# Editing a nanobody against a BON domain-containing protein

The target is a BON domain-containing protein from Bacteroidota. The site spans a helical region, the loop leading into it, and neighbouring strands and loops.

Target sequence: MGNLKEFVLLFRLPQEDNQLTNERAAKINQQWKKFIALIASQVKLVNVSRLSFEGTIIKSDLSVVHKTVLENGFFVSGNLTMKSETIENVILVAKKCPILLVGGTVEVRQTIPLN

Starting nanobody: EVQLVESGGGLVQPGGSLRLSCAASGFDFDKFAMYWVRQAPGKGLEWVATIGYKGKKKYYVDSVKGRFTISRDNAKKSLYLQMNSLRAEDTAVYYCARLKGYPGPGFELTDENIYRGQGTLVTVSS

In silico complex, binder last:
Amino acid sequence: MGNLKEFVLLFRLPQEDNQLTNERAAKINQQWKKFIALIASQVKLVNVSRLSFEGTIIKSDLSVVHKTVLENGFFVSGNLTMKSETIENVILVAKKCPILLVGGTVEVRQTIPLN
Amino acid sequence: EVQLVESGGGLVQPGGSLRLSCAASGFDFDKFAMYWVRQAPGKGLEWVATIGYKGKKKYYVDSVKGRFTISRDNAKKSLYLQMNSLRAEDTAVYYCARLKGYPGPGFELTDENIYRGQGTLVTVSS
């Protein structure tokens, strides 16, 4: 059994691409179900989360702003954590992510264990 | 806090018209797509119409196409539904809605996934 490493896939969406119809929502649901089932069938899925459009930023002066970080027109919309022996395998999986079909991106980051 | 308040419902005869309004507050209205959903007696929520945040892209369930028009006024933070040629089957409580996040696995029209107001009743009856 090889050494499994843990990776977070950060999902980002462009701000302007949040328009939905009943048909588009159903198609998106099916594509995500297939993607998550693929990862889960490999017994490598650790966690997956959808994030609210609402968010709060606590700044270094302890002030609170009820906004999310919007960087270059993108915001973080969710994440997925999986295990794999190599980042190369994670990248192959990430290329199948449905978020890419709607102009989103996937950022792959290896986690560093806490002692 | 996200708040949505619907108004403009009432009793109308078949073939009549109504205009629903929704006042939005507590979020940057001009950055979100908005929705009308409805709930007929004894039924679940039905998606009726969607409007993009710029007010240009509009989508409708087939049963209301050509009869209903969704619109928005971003300066007034208001959403509208013009309903013409009303039919008995349009009888429902109508809700103004905004998604809480991007849809994913297990998405349903529930309070876990949408913000909505108390609704406004539309009754189409002779």

Numbering is sequential along each chain and follows no antibody scheme. Initially, binder Y35, T50, L99 and P103 surround target L20, while the binder's CDR3 loop also reaches target W32, R50, F53 and E54. All structures and outcomes here come from computation, not experiment. Each design is built from and compared with the best so far, called the reference.

## F32→R + G52→S + Y102→I

In CDR1, F32 rests against target F53, while G52 in CDR2 has no steady partner. Y102 in CDR3 contacts target L13 and I28, and its backbone hydrogen-bonds to target R50.

Predicted affinity decreases, and the binder cannot be placed reliably. Losing aromatic contacts may matter, but no single edit can be blamed.

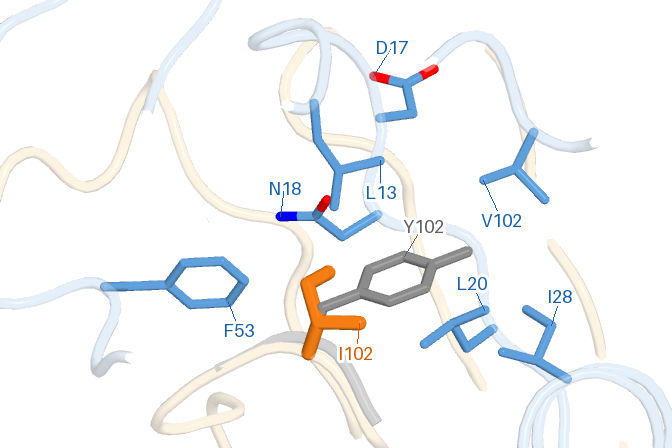
Y102→I near target L13, I28 and F53, with the old side chain gray, the new one orange and target residues blue. These views use one predicted model apiece and draw its polar contacts as dashes; the text counts only contacts that most of the models share.

## K100→G

K100 in CDR3 uses its backbone to hydrogen-bond with target S52 and F53.

The edit is predicted to impair binding and leaves the pose uncertain. Glycine could form the same bonds, so its flexibility may be the problem.

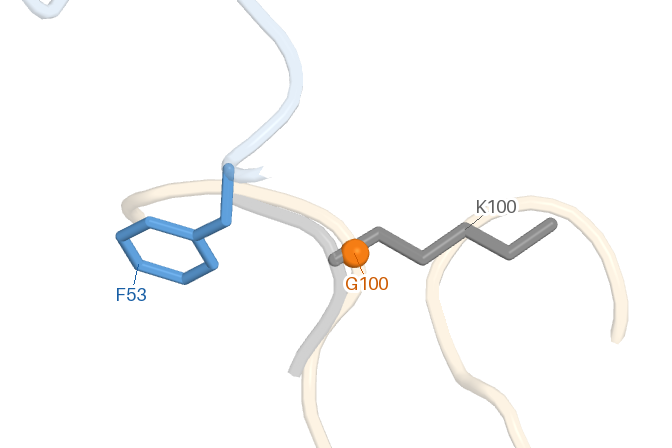
K100→G beside target F53.

## K57→T

K57 in CDR2 lies against Q19 in the target's loop.

The modelled interaction gets weaker, with no dependable structure to inspect. Short, branched threonine may lack lysine's reach.

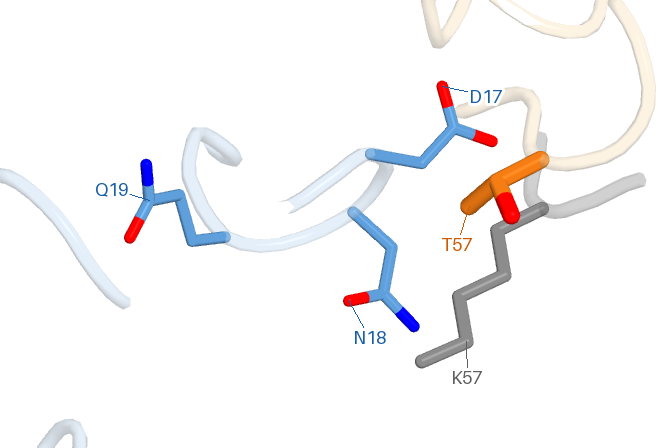
K57→T near target D17, N18 and Q19.

## N113→R

N113, late in CDR3, hydrogen-bonds to target R50.

This design is predicted to bind more weakly, and its contacts are unresolved. Replacing a hydrogen-bond acceptor with a positive charge plausibly repels the target's arginine.

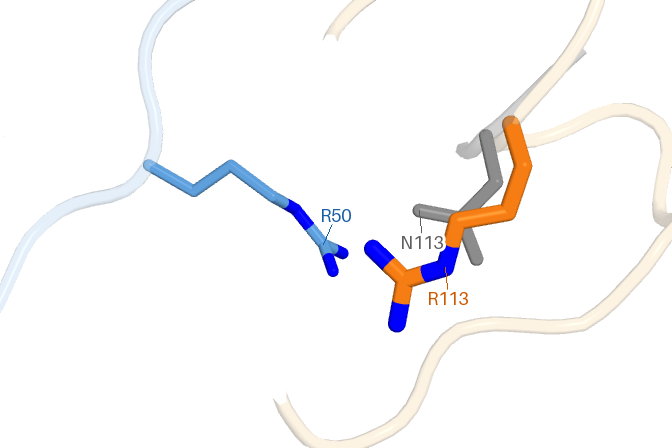
N113→R beside target R50.

## N113→F

The same partner of target R50 now becomes aromatic.

The edit is predicted to be harmful, and no clear pose emerges. Phenylalanine, like arginine, lacks a side-chain acceptor, so a lost hydrogen bond could explain both results.

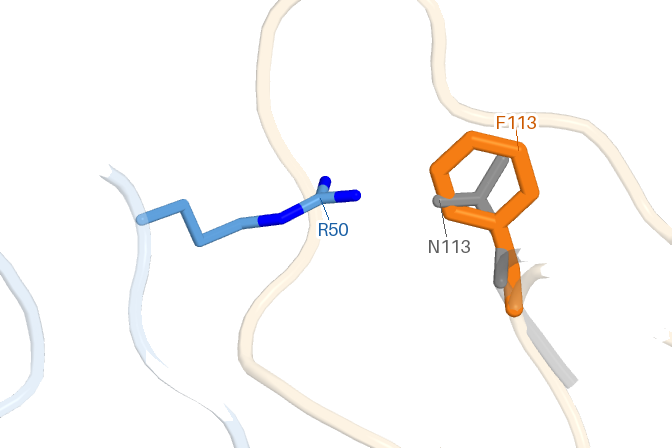
N113→F beside target R50.

## Y102→F

This edit removes only the hydroxyl from the ring touching target L13 and I28.

Predicted affinity falls, and the binder's placement becomes doubtful. The hydroxyl appears to matter, but the contacts do not explain why: the bond to target R50 uses the backbone.

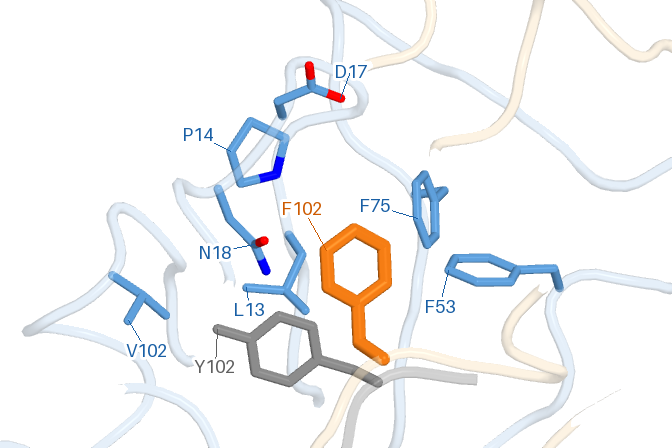
Y102→F near target L13, D17, N18 and F53.

## R98→H

R98, at the base of CDR3, forms a salt bridge with target E54.

The edit is predicted to be harmless but no improvement, so the starting design remains the reference. H98 hydrogen-bonds to target E54, suggesting that a polar partner can suffice, even though contacts from binder W47 to target N22, Y59 to T21 and K100 to S52 disappear.

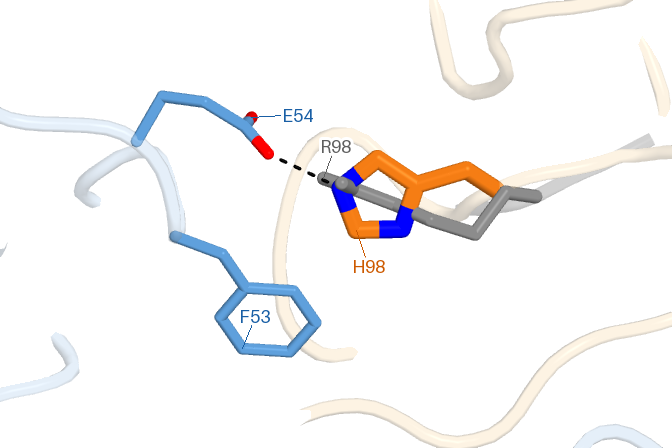
R98→H near target F53 and E54.

## F32→D + Y35→M + F107→G

In CDR1, F32 contacts target F53 and Y35 contacts target L20. F107 in CDR3 only grazes target N29 and R50.

The modelled interaction gets much weaker, without a trustworthy pose. Removing three aromatic rings may cost both interface packing and loop support.

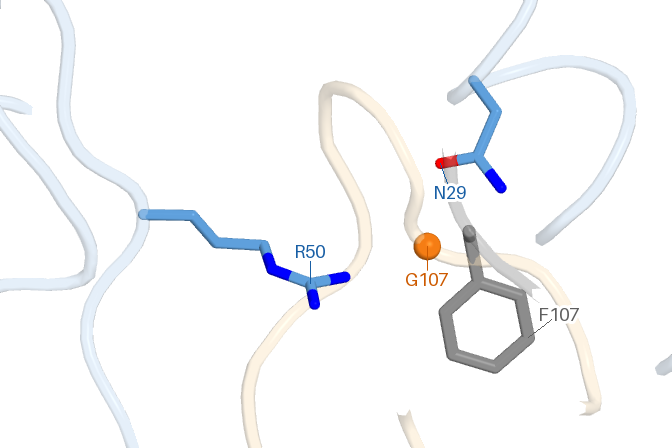
F107→G near target N29 and R50.

## P105→F

P105 in CDR3 sits against W32 on a target helix.

The edit is predicted to improve binding, and this design becomes the reference. F105 keeps target W32 and adds F11, V48, R50, S77 and G78 on the target's strands. The pose shifts, bringing backbone hydrogen bonds from binder G101 to target R50 and from binder Y102 to target L51. The larger ring probably covers a largely hydrophobic patch beyond proline's reach.

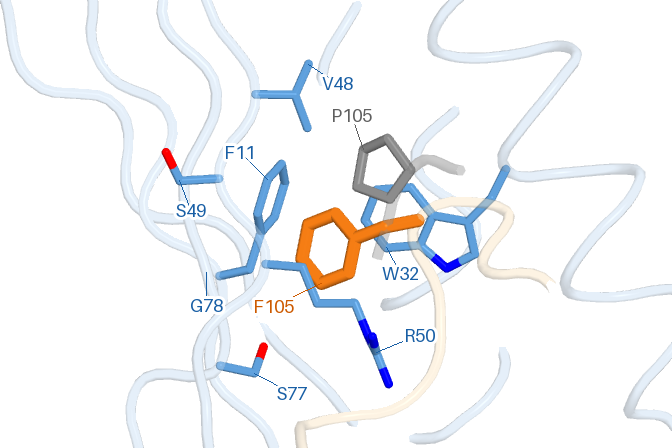
P105→F among target F11, W32, V48 and R50, with the old binder laid onto the new pose.

## F32→W + Y102→T + F105→L

F32 touches target F53, and F105 occupies the patch beside target W32. Y102 now contacts target L13, F53 and F75, among others, with backbone bonds to target R50 and L51.

Predicted affinity decreases sharply, and no reliable arrangement is found. The smaller CDR3 side chains may leave gaps, while tryptophan may crowd its neighbours.

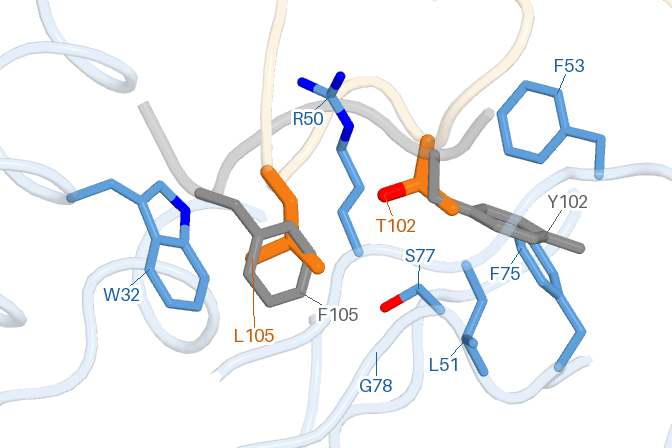
F105→L and Y102→T near target W32, R50, L51 and F53.

## Y59→V + F105→R + E108→N

Y59 in CDR2 leans on target T21. In CDR3, F105 covers the hydrophobic patch and E108 forms a salt bridge with target K33.

The design is predicted to bind far more weakly, with its geometry unsettled. Placing a positive charge on that patch beside target R50 is a likely cost, though the other edits may contribute.

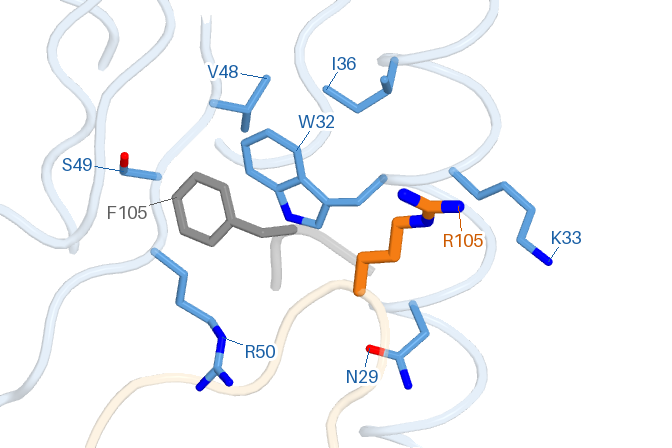
F105→R near target W32, I36, V48 and R50.

## A33→S + G104→E + L109→F

Neither A33 in CDR1 nor L109 in CDR3 has a steady contact. G104, also in CDR3, just brushes target N29, W32 and R50.

Predicted affinity increases, and all three edits enter the reference. S33 hydrogen-bonds to target D17 and the backbone of target N18. E104 lies against target F11 and W32 and hydrogen-bonds to target S77, while F109 only skims target L20 and N22.

The pose shifts again. Binder Y35 gains a bond to the backbone of target L20, and binder T50 and K57 meet target Q19, while binder G101 and Y102 lose their backbone bonds. The new contacts probably outweigh these losses, although no edit is tested alone.

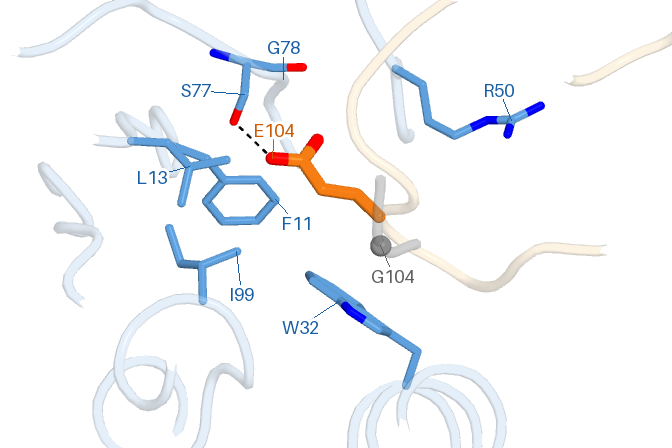
G104→E among target F11, W32, R50 and S77.

## K57→H + K100→E + Y115→R

K57 contacts target Q19, and K100 pairs backbone to backbone with target F53. Y115, ending CDR3, lightly touches target S52 and E54.

Together the edits are predicted to impair binding severely, and the contacts cannot be assigned. One possibility is that E100 brings unfavourable charge near target E54.

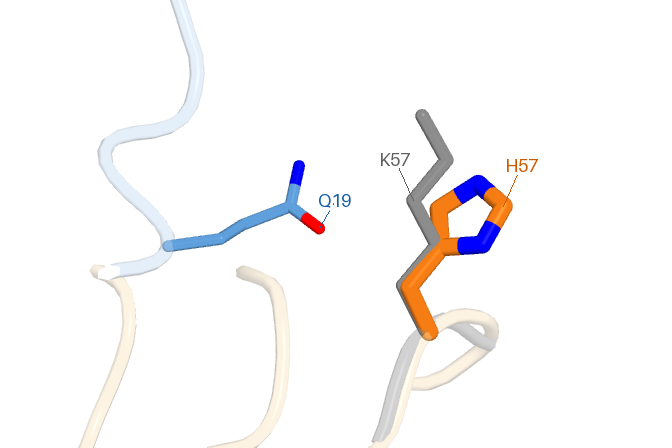
K57→H beside target Q19, with the variant laid onto the earlier design's pose.

## L99→P + P103→G + E104→F

Within CDR3, L99 contacts target N18 and L20, P103 contacts target L20 and I28, and E104 bonds to target S77.

The modelled interaction becomes far weaker, with no convincing pose. Adding proline at one position and exchanging it for glycine at another may reshape the loop around target L20.

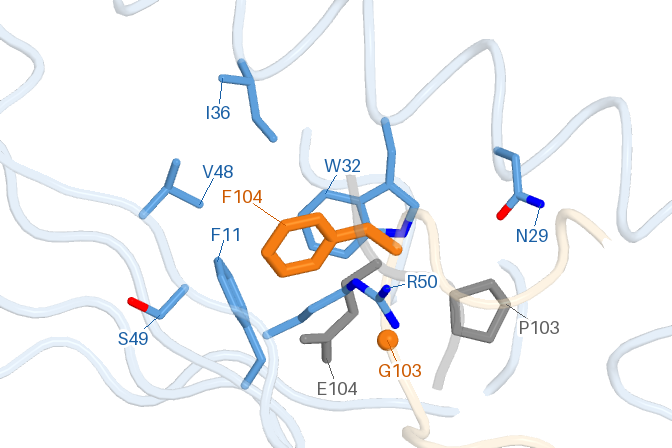
E104→F and P103→G near target F11, N29, W32 and R50.

## F32→Y + E104→F + F105→L

F32 meets target F53, and E104 bonds to target S77. The patch under F105 now includes target I36 and L80.

This design is predicted to bind more weakly. Y32 keeps its partner. F104 takes over much of the patch without the bond to target S77, while L105 sits against target W32, K33 and I36. A ring at 104 with leucine beside it seems a poorer fit than the glutamate and phenylalanine pair, though Y32 could also contribute.

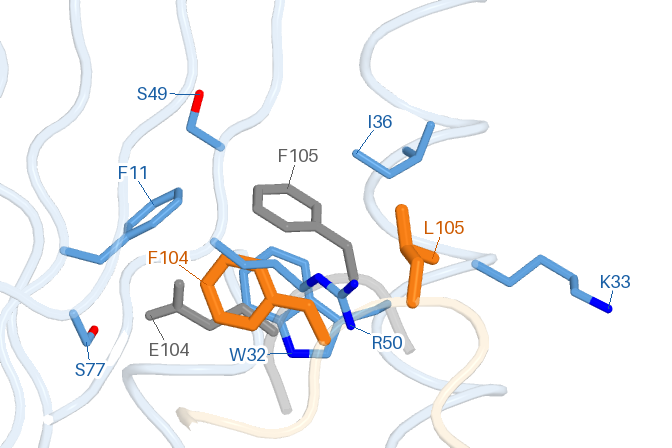
E104→F and F105→L near target F11, W32, K33 and I36.

## D28→E + E104→G + F105→P

D28 in CDR1 has no lasting contact. E104 and F105, both against target F11 and W32, revert to their starting identities.

Predicted affinity decreases. E28 finds no partner, G104 scarcely reaches target N29 and R50, and P105 retains only target W32. Binder Y102 regains its backbone bond to target R50, apparently too little to offset uncovering the patch.

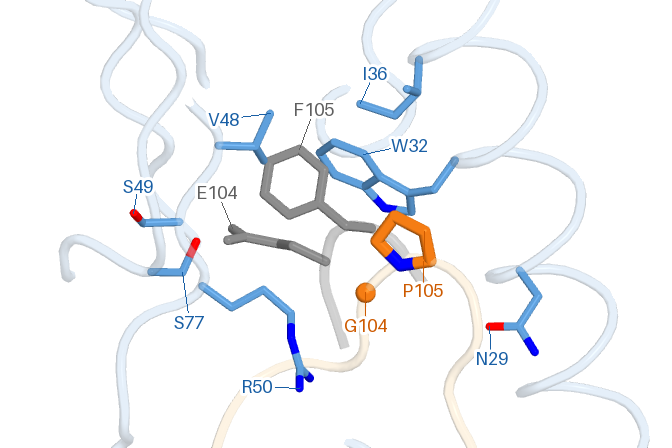
F105→P and E104→G near target W32, V48, R50 and S77.

## The final design and what the target favours

The best design carries A33→S + G104→E + P105→F + L109→F. It is predicted to bind much more tightly than the start, with moderate confidence in the modelled interface.

Final nanobody: EVQLVESGGGLVQPGGSLRLSCAASGFDFDKFSMYWVRQAPGKGLEWVATIGYKGKKKYYVDSVKGRFTISRDNAKKSLYLQMNSLRAEDTAVYYCARLKGYPEFGFEFTDENIYRGQGTLVTVSS

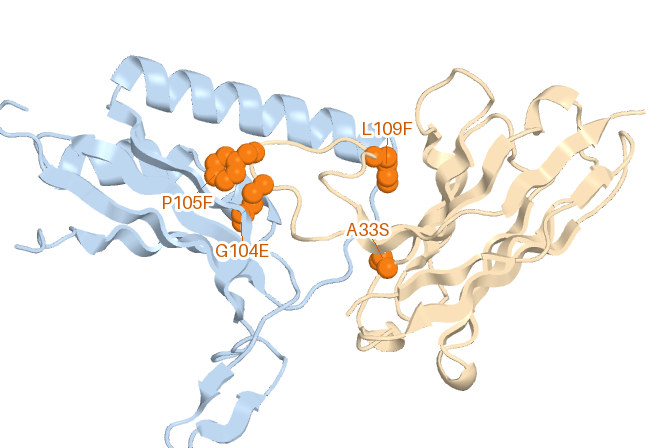
The final complex, with the target pale blue, the binder pale orange and side chains that differ from the start as orange spheres.

The predictions most clearly favour phenylalanine at binder position 105, covering target F11, W32, I36, V48 and L80. They also favour, as part of a combined change, glutamate at 104 to reach target S77 and a small hydrogen-bonding serine at 33 beside target D17.

Around these, the modelled interface rests on binder Y35, L99 and P103 enclosing target L20, and on an aromatic residue at 32 against target F53. Single edits to the starting design support keeping tyrosine at 102, long lysine at 57 and a hydrogen-bond acceptor at 113, while either arginine or histidine at 98 can partner target E54. The predictions argue against glycine at 100 and, less directly, against shrinking the contacting CDR3 rings, disturbing that loop's shape or placing positive charge beside target R50.